Design review of a minibinder against a tail assembly chaperone

The target is a tail assembly chaperone, with this sequence: MAYRITPAHSEKAKVQIEFEAEDGTIHTLNVRKWHYRPKAVVLESLKWVTEQEALVKSGERKDEPTDLDLMVFTLGLVQPDLAPIVEQLSLGEQFEIWQAWTGAITADDTDTSGATAAPADEAPEAS

The starting binder has this sequence: MSEKEIFLKFYEKAKEAKNDEELEALVRELIKEFREAMGLEPGKENIKLFHRILFYLSLYSPPSEEDLFQRIYRLVEKVLAELQ

The two are predicted to dock like this:
């Protein structure tokens, strides 16, 4: 049986990733977390990888696809309007999107992975 | 042995690693084998090597193993930083 997702569980399997395009426009990716990609998306991504590997062997493509190439292709399947914009971002920005989408870095990371605003604190008040 | 075969052999062993010390040893072997398969000189092109390993990790990690994904990612980053 295929992996089954219910509406009550899908919100926890989703991530929102906000980024600024070079023109200053703020965009938000609304995607399923990387590990919860629909089966059809995974299969299309694998097909694309096989095609790129063949192009490298034939010499039509110079380099093997990277994690970021795979990410941008996959984004084209799930958010086609935003994928071209993400493709234009710097490699560093693309890698931050990859980290957020894959969950490679979690909330328990130290400050080494990026600036995080201090969590909103409830003031300690004697009441 | 192809990069794919090297990664899949590593990943099957990584799923059965009993602790982080065992997993780190497997990651060190993965890096060594990938460097050889890619024809890279020792200590060279670690960024390319890093992203190539992450490509396979992204491609083959299933939903039930997201924690293992994170552990492998951190260990690859750590080991490659030591080898610079």
């Amino acid at each position: 049986m295929a992996y089954r997702i219910t509406p009550a569980h899908s919100e926890k399997a989703k991530v929102q990733i906000e980024f600024e395009a070079e023109d200053g426009t703020i965009h938000t990716l609304n995607v399923r977390k990387w590990h919860y990609r629909p089966k059809a998306v995974v299969l299309e991504s694998l097909k694309w990888v096989t095609e790129q590997e063949a192009l490298v062997k034939s010499g039509e493509r110079k380099d093997e696809p990277t994690d970021l190439d795979l990410m941008v292709f996959t984004l084209g399947l799930v958010q086609p309007d935003l994928a071209p914009i993400v493709e234009q971002l710097s490699l560093g920005e693309q890698f931050e999107i990859w980290q957020a989408w894959t969950g490679a870095i979690t909330a328990d990371d130290t400050d080494t992975s990026g600036a995080t605003a201090a969590p909103a604190d409830e003031a300690p008040e004697a009441s | 042995m192809s990069e794919k075969e090297i990664f899949l052999k590593f990943y099957e062993k990584a799923k059965e690693a009993k602790n982080d010390e065992e997993l780190e040893a497997l990651v060190r072997e993965l890096i060594k084998e990938f460097r050889e398969a890619m024809g890279l000189e020792p200590g060279k092109e670690n960024i390319k090597l890093f992203h190539r390993i992450l490509f396979y990790l992204s491609l083959y990690s299933p939903p039930s193993e997201e924690d293992l994904f994170q552990r492998i990612y951190r260990l690859v980053e750590k080991v490659l930083a030591e080898l610079q």

All structures and binding changes described here are computed predictions, not experimental observations.

The first round evaluates R52W, and the resulting binder is predicted to be far looser than the starting design. In the binder's third helix, R52 forms a salt bridge with target E64 and a hydrogen bond to the backbone of target P65. Tryptophan is bulkier and cannot supply the charge, which may matter, but the variant has no reliable pose to inspect. R52 stays.

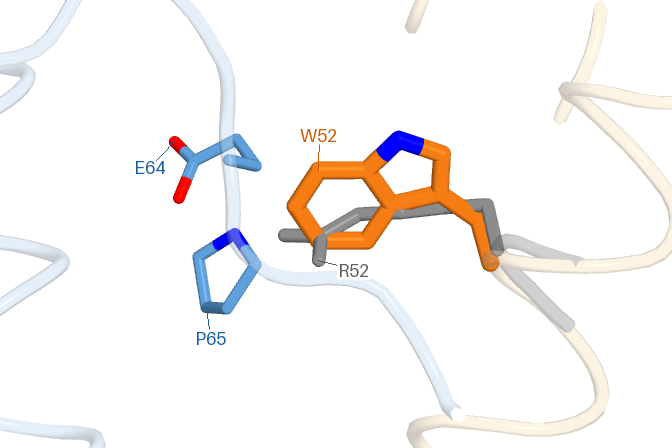
R52W overlaid on the earlier pose near target E64 and P65, with the old side chain gray, the new one orange and target residues blue. Only one of the repeated predictions is pictured each time, with dashes for its possible hydrogen bonds; some don't hold up in repeat predictions, and the text doesn't count them.

Together, K4R, Q70P and Y73F boost predicted affinity over the starting design. In the first helix, R4 makes a salt bridge with target E53 where lysine had no lasting contact. In the fourth, P70 stays against target A104 but gives up glutamine's hydrogen bond to the G103 backbone. F73 loses tyrosine's hydrogen bond to target Q99 and instead rests against F95 and Q99 as well as W98 and A104. The new charge pair and broader packing may outweigh the lost bonds, though no single substitution can take the credit. All three are carried forward.

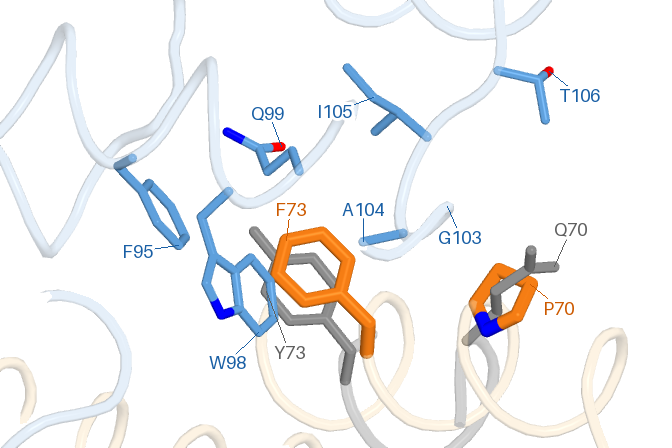
Y73F and Q70P with target F95, W98, Q99, G103 and A104.

L54V appears highly detrimental to predicted binding. From the third helix, L54 lies against target D67, F95 and W98, and valine keeps only D67 and W98. A shorter side chain that branches close to the backbone probably fills this space poorly, and it is also less suited to a helix. The substitution is dropped.

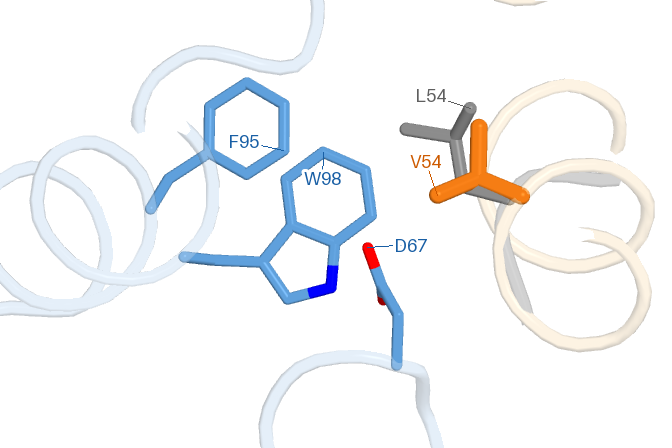
L54V with target D67, F95 and W98.

When S58A is applied, binding is expected to weaken sharply. Alanine preserves the backbone hydrogen bond to target W34 and touches W98, but lacks the hydroxyl that bonded to W98. Binder L54 also loses contact with target F95 and W98, and binder F69 with W98. The cost may come from this wider loosening as much as from the missing bond. Serine is retained.

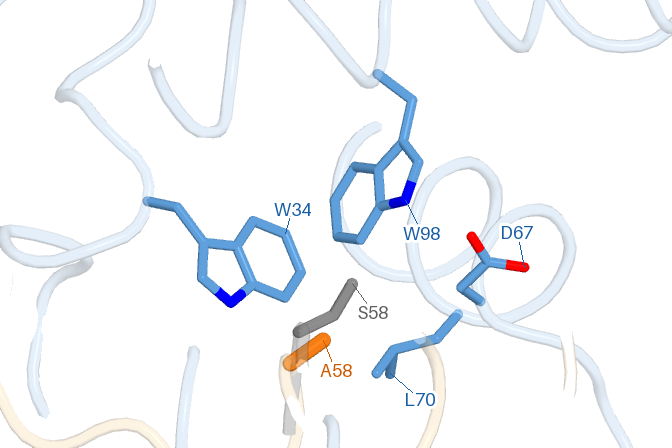
S58A with target W34, D67, L70 and W98.

The next round tests F69Y, which is modelled as far looser than the best design so far. F69, in the fourth helix, sits among target H35, W98, T102 and A104. Tyrosine loses W98, as do binder L54 and F73, and the hydrogen bond from binder S58 to W98 gives way to simple contact. The added hydroxyl seems to disturb the whole cluster around this tryptophan, so phenylalanine stays.

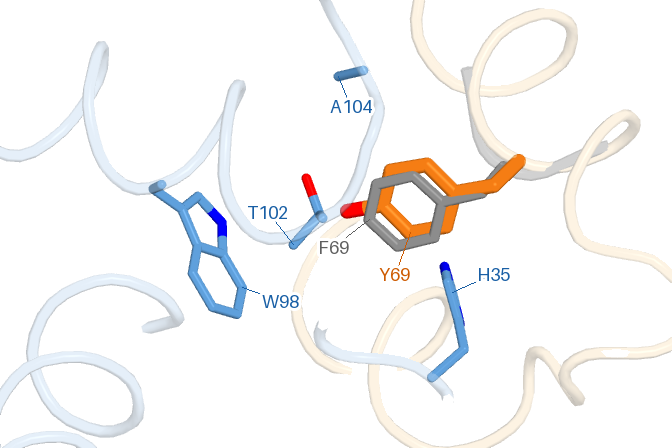
F69Y with target H35, W98, T102 and A104.

Per the model, F73L probably impairs recognition of the target severely. The phenyl ring spans target F95, W98, Q99 and A104, whereas leucine reaches only W98 and A104, and binder F69 loses A104 too. Being hydrophobic is apparently not enough here, as the patch seems to need the breadth of a ring. F73 is kept.

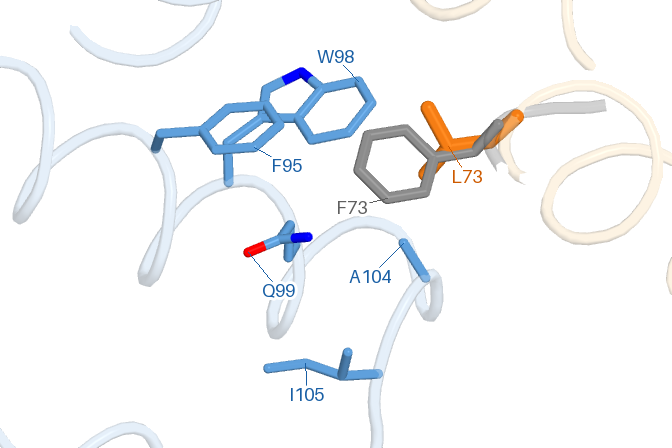
F73L with target F95, W98, Q99 and A104.

H51Y, S58R and F73Y are evaluated together, and the result is a far looser predicted binder than the best design so far. Beforehand, binder H51 hydrogen-bonds to target D67, S58 to target W34 and W98, and F73 covers the patch around target F95. The variant cannot be placed with confidence. A long, charged arginine could crowd the tryptophans, but its effect cannot be separated from the others. None is adopted.

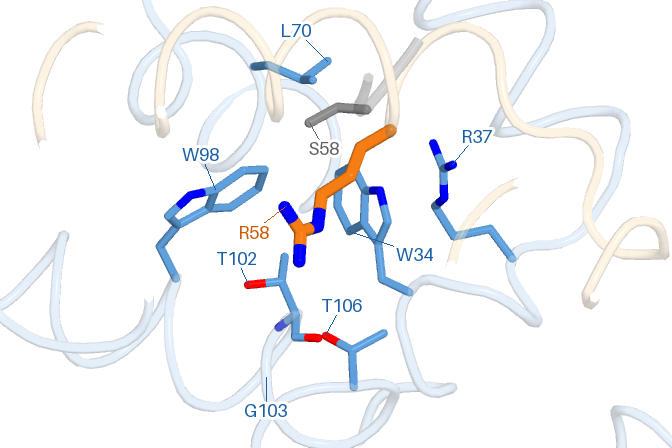
S58R with target W34, R37, L70, W98 and T102.

The L54M substitution raises computed affinity for the target. Methionine keeps target D67 and W98 and, like valine, loses F95, so that loss alone is unlikely to explain valine's result. Binder E66 now meets target H35 and hydrogen-bonds to Y36, while the bond from binder S58 to target W98 disappears, suggesting it is dispensable in this setting. A flexible, unbranched side chain may let the interface settle more comfortably. M54 joins the best design so far.

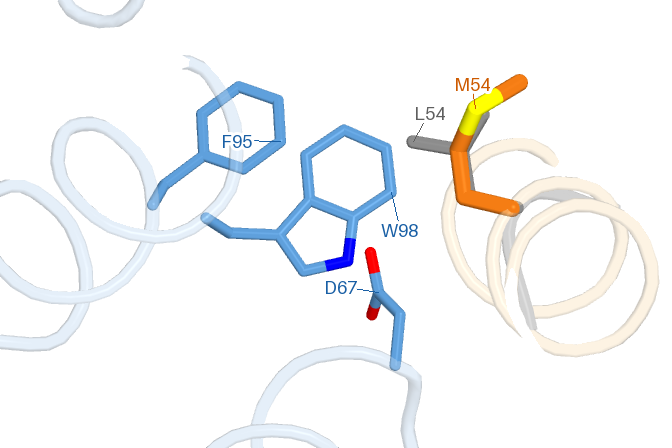
L54M with target D67, F95 and W98.

R52G looks detrimental to binding in the prediction. At this stage R52 simply leans on target E64, and glycine makes no lasting contact. The hydrogen bond from binder E66 to target Y36 also goes. Removing a positive side chain beside an acidic residue is a plausible cost, as is glycine's tendency to loosen a helix. Arginine remains.

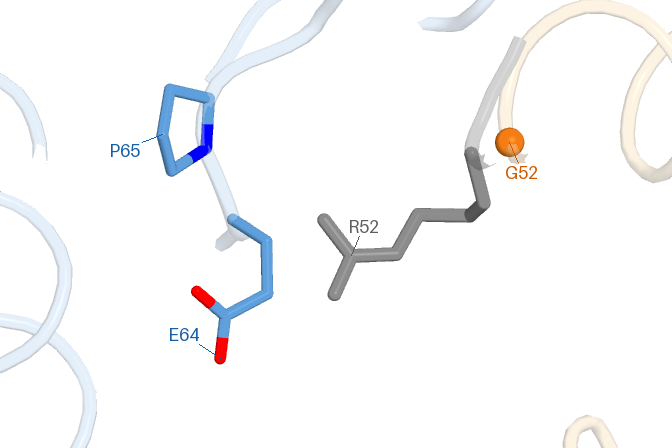
R52G with target E64 and P65.

With E77N applied, predicted binding persists about unchanged. E77, in the fourth helix, has no stable partner on the target, and asparagine only grazes target A117 and A118. Binder F73 loses its contact with target Q99 at no evident cost. Position 77 seems peripheral, and the substitution is not carried forward.

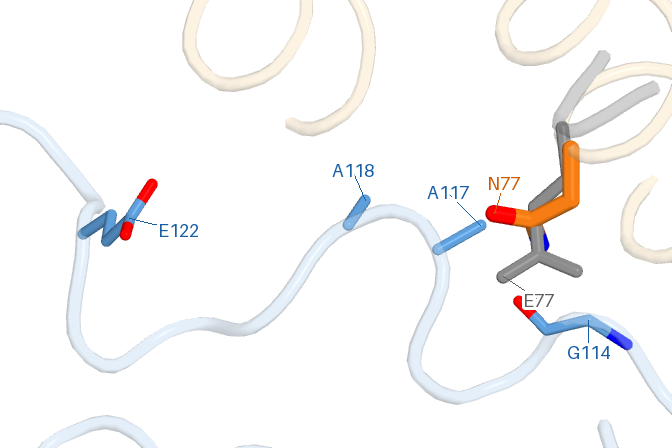
E77N with target G114, A117, A118 and E122.

Next comes S61Y, predicted to be looser than the best design so far. S61, in the loop between the third and fourth helices, only brushes target H35, while tyrosine lies against both W34 and H35. The added contact does not explain the decline, though a large ring may strain the loop. S61 stays.

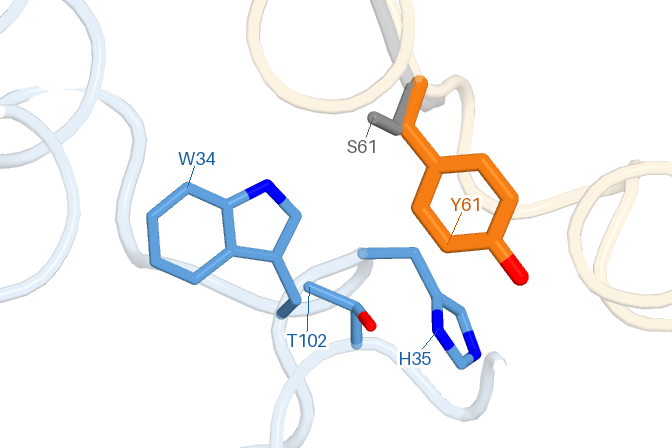
S61Y with target W34, H35 and T102.

According to the model, H51K probably impairs recognition of the target. H51, in the third helix, hydrogen-bonds to target D67 and fits against both D67 and F95. Lysine replaces all of this with a salt bridge to D67. Charge pairing apparently does not make up for a compact ring that can bond and pack at once, and histidine is retained.

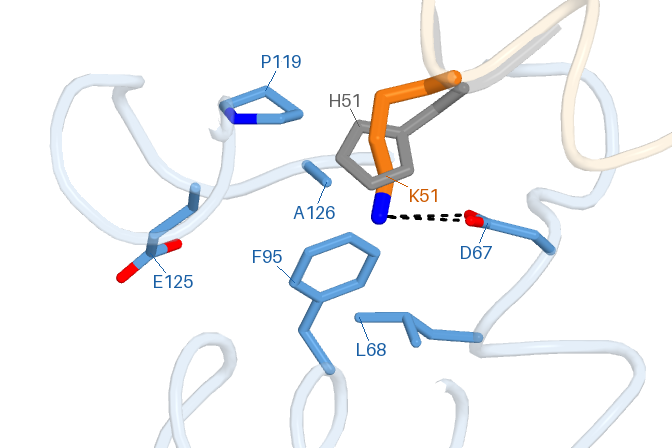
H51K with target D67, L68 and F95.

The round combining F50N, S58Y and F73L yields a binder computed to be far looser than the best design so far. The original residues all touch target aromatics: F50 meets F95, S58 meets W34, and F73 meets F95 and W98. No dependable pose emerges afterward. F73L was already very costly alone in an earlier design, but the shares of the other two are unknown. All are discarded.

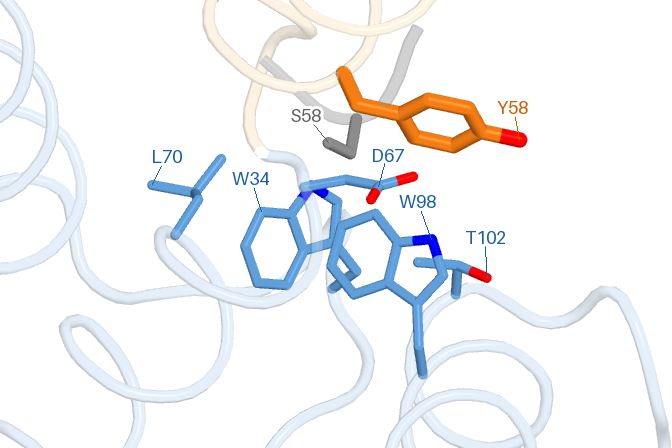
S58Y with target W34, D67, L70, W98 and T102.

As a set, R4E, R52P and P63A severely compromise predicted affinity. The model finds no convincing placement, so only the earlier contacts offer clues. R4E puts a negative charge where arginine paired with target E53. R52P removes the side chain touching target E64 and introduces a helix breaker, and P63A trims the loop residue resting on target H35. Any of these could contribute, and none is kept.

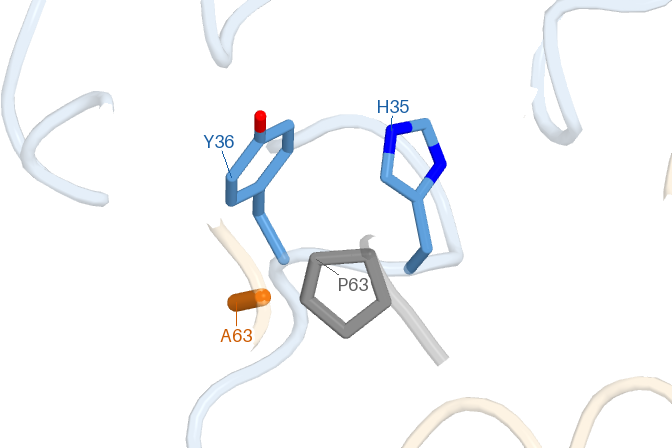
P63A with target H35 and Y36.

R52S appears harmful to modelled binding. Like glycine, serine fails to hold the contact with target E64, and this time no other contact changes. Taken with the tryptophan and glycine results, this suggests that the position benefits from arginine's combination of reach, flexibility and positive charge. R52 again stays.

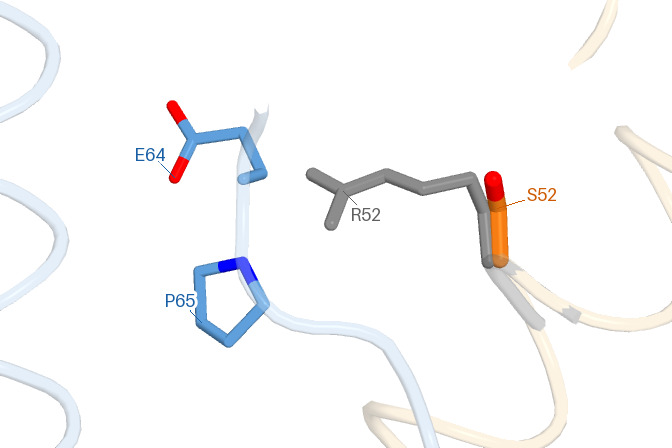
R52S with target E64 and P65.

When H51Y is applied alone, the hold on the target is expected to weaken greatly. Tyrosine touches target T66, D67, L68, F95 and P119, but histidine's hydrogen bond to D67 is gone. The binder shifts, regaining the bond from its S58 to target W98 and losing the salt bridge from its R4 to target E53. The larger ring probably cannot fit the original arrangement, and it is not adopted.

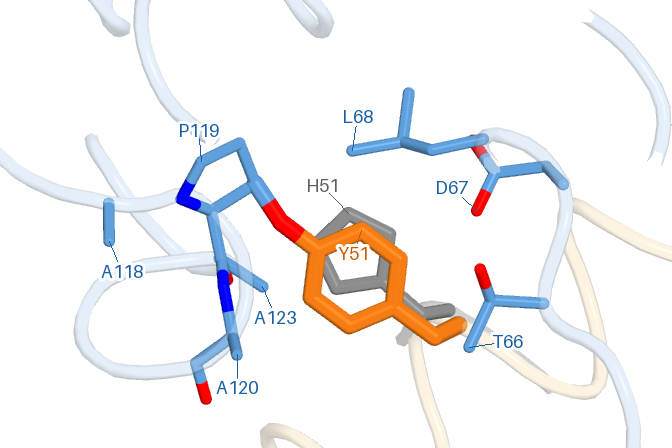
H51Y with target T66, D67, L68 and P119.

Another round brings M54Q, S58Y and P63Q, with binding predicted to be far looser than in the best design so far. Binder M54 had rested against target D67 and W98, S58 against W34, and P63 against H35; the new contacts are too uncertain to read. Every variant with a large residue at binder position 58 lacks a reliable pose, which hints at limited room, although each carries other substitutions too. The set is dropped.

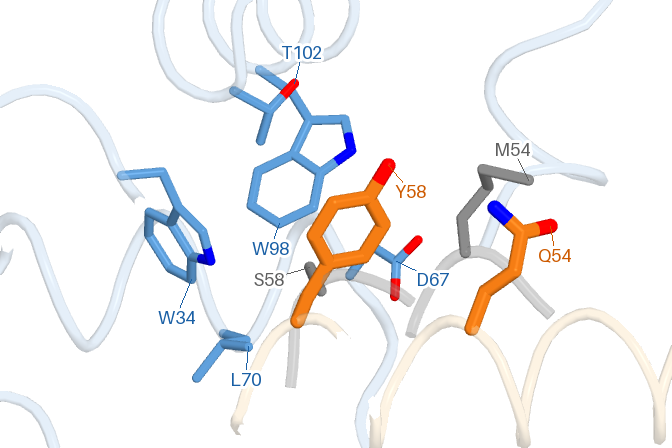
S58Y and M54Q with target W34, D67, L70 and W98.

In the model, P63V probably reduces recognition of the target. Proline sits against target H35, which valine only skims, and binder E66 loses its hydrogen bond to target Y36. The rigid proline ring may both supply contact and shape the loop leading into the fourth helix. P63 is kept.

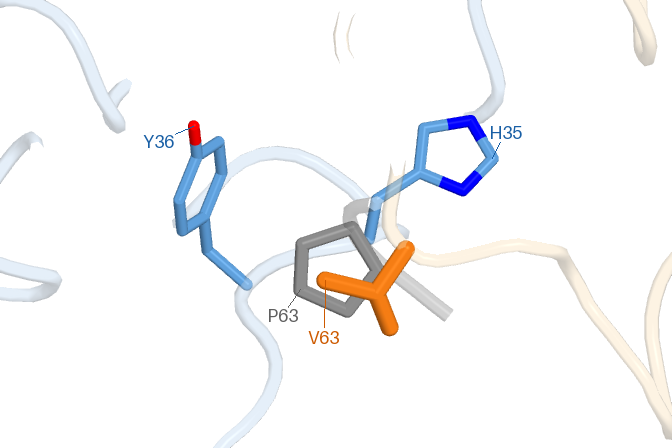
P63V with target H35 and Y36.

P62G is evaluated next, and the resulting binder is predicted to be tighter than the best design so far. Proline and glycine alike make only glancing contact with target H35, so the differences lie nearby. Binder S58 and S61 gain backbone hydrogen bonds to target R37, and binder E66 settles against target Y36. Glycine's freedom probably lets the loop fit this stretch of the target more closely. The substitution is carried forward.

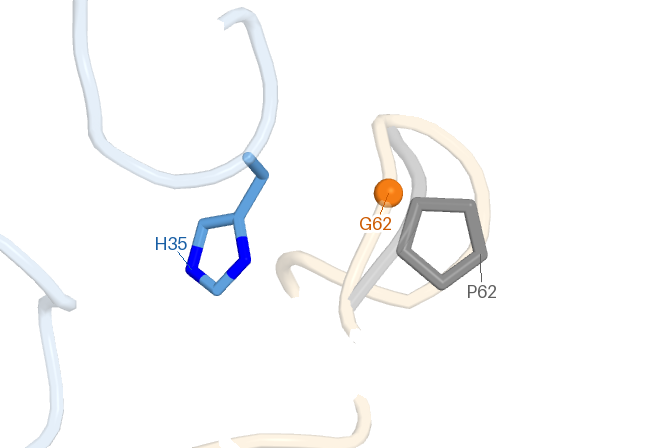
P62G with target H35.

The best design overall carries K4R, L54M, P62G, Q70P and Y73F. It has a confidently modelled interface and is predicted to bind far better than the start. Its sequence is: MSEREIFLKFYEKAKEAKNDEELEALVRELIKEFREAMGLEPGKENIKLFHRIMFYLSLYSGPSEEDLFPRIFRLVEKVLAELQ

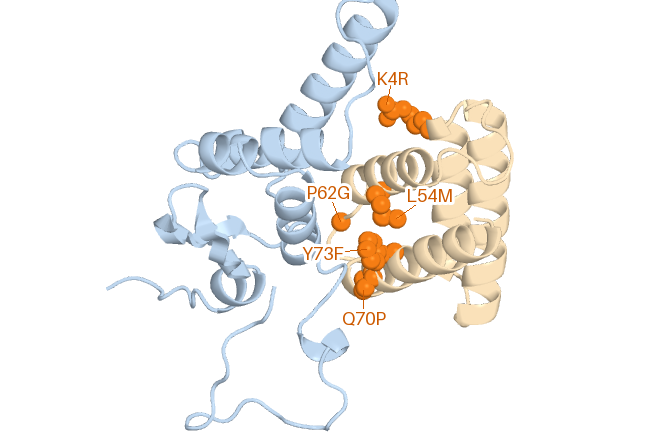
The whole final complex, with the target pale blue, the binder pale orange and the side chains that differ from the start as orange spheres.

For this target, the predictions favor a close hydrophobic fit around its F95, W98 and A104. That means phenylalanine at binder positions 69 and 73 and a flexible methionine at 54, with a small serine at 58 beside target W34 and W98. Binder F50 also covers target F95, while F55 and L59 cover the patch containing target L46, V49 and L70, although none of the three is tested alone.

Around that core, the favored side chains complement the target's acidic residues: histidine at binder position 51 for D67 and arginine at 52 for E64. Binder R4 pairs with target E53 and binder R74 with target D109, though their separate worth is unknown. Along target H35, Y36 and R37, the predictions prefer a binder loop with serine at 61, glycine at 62 and proline at 63, followed by E66, which bonds to target Y36 and K33.

The predictions argue against valine at binder position 54, leucine at 73, an added hydroxyl at 69, alanine and probably bulky residues at 58, and giving up H51 or R52. They also discourage adding bulk merely to touch more of the target, since tyrosine at either 51 or 61 broadens contact yet lowers predicted affinity.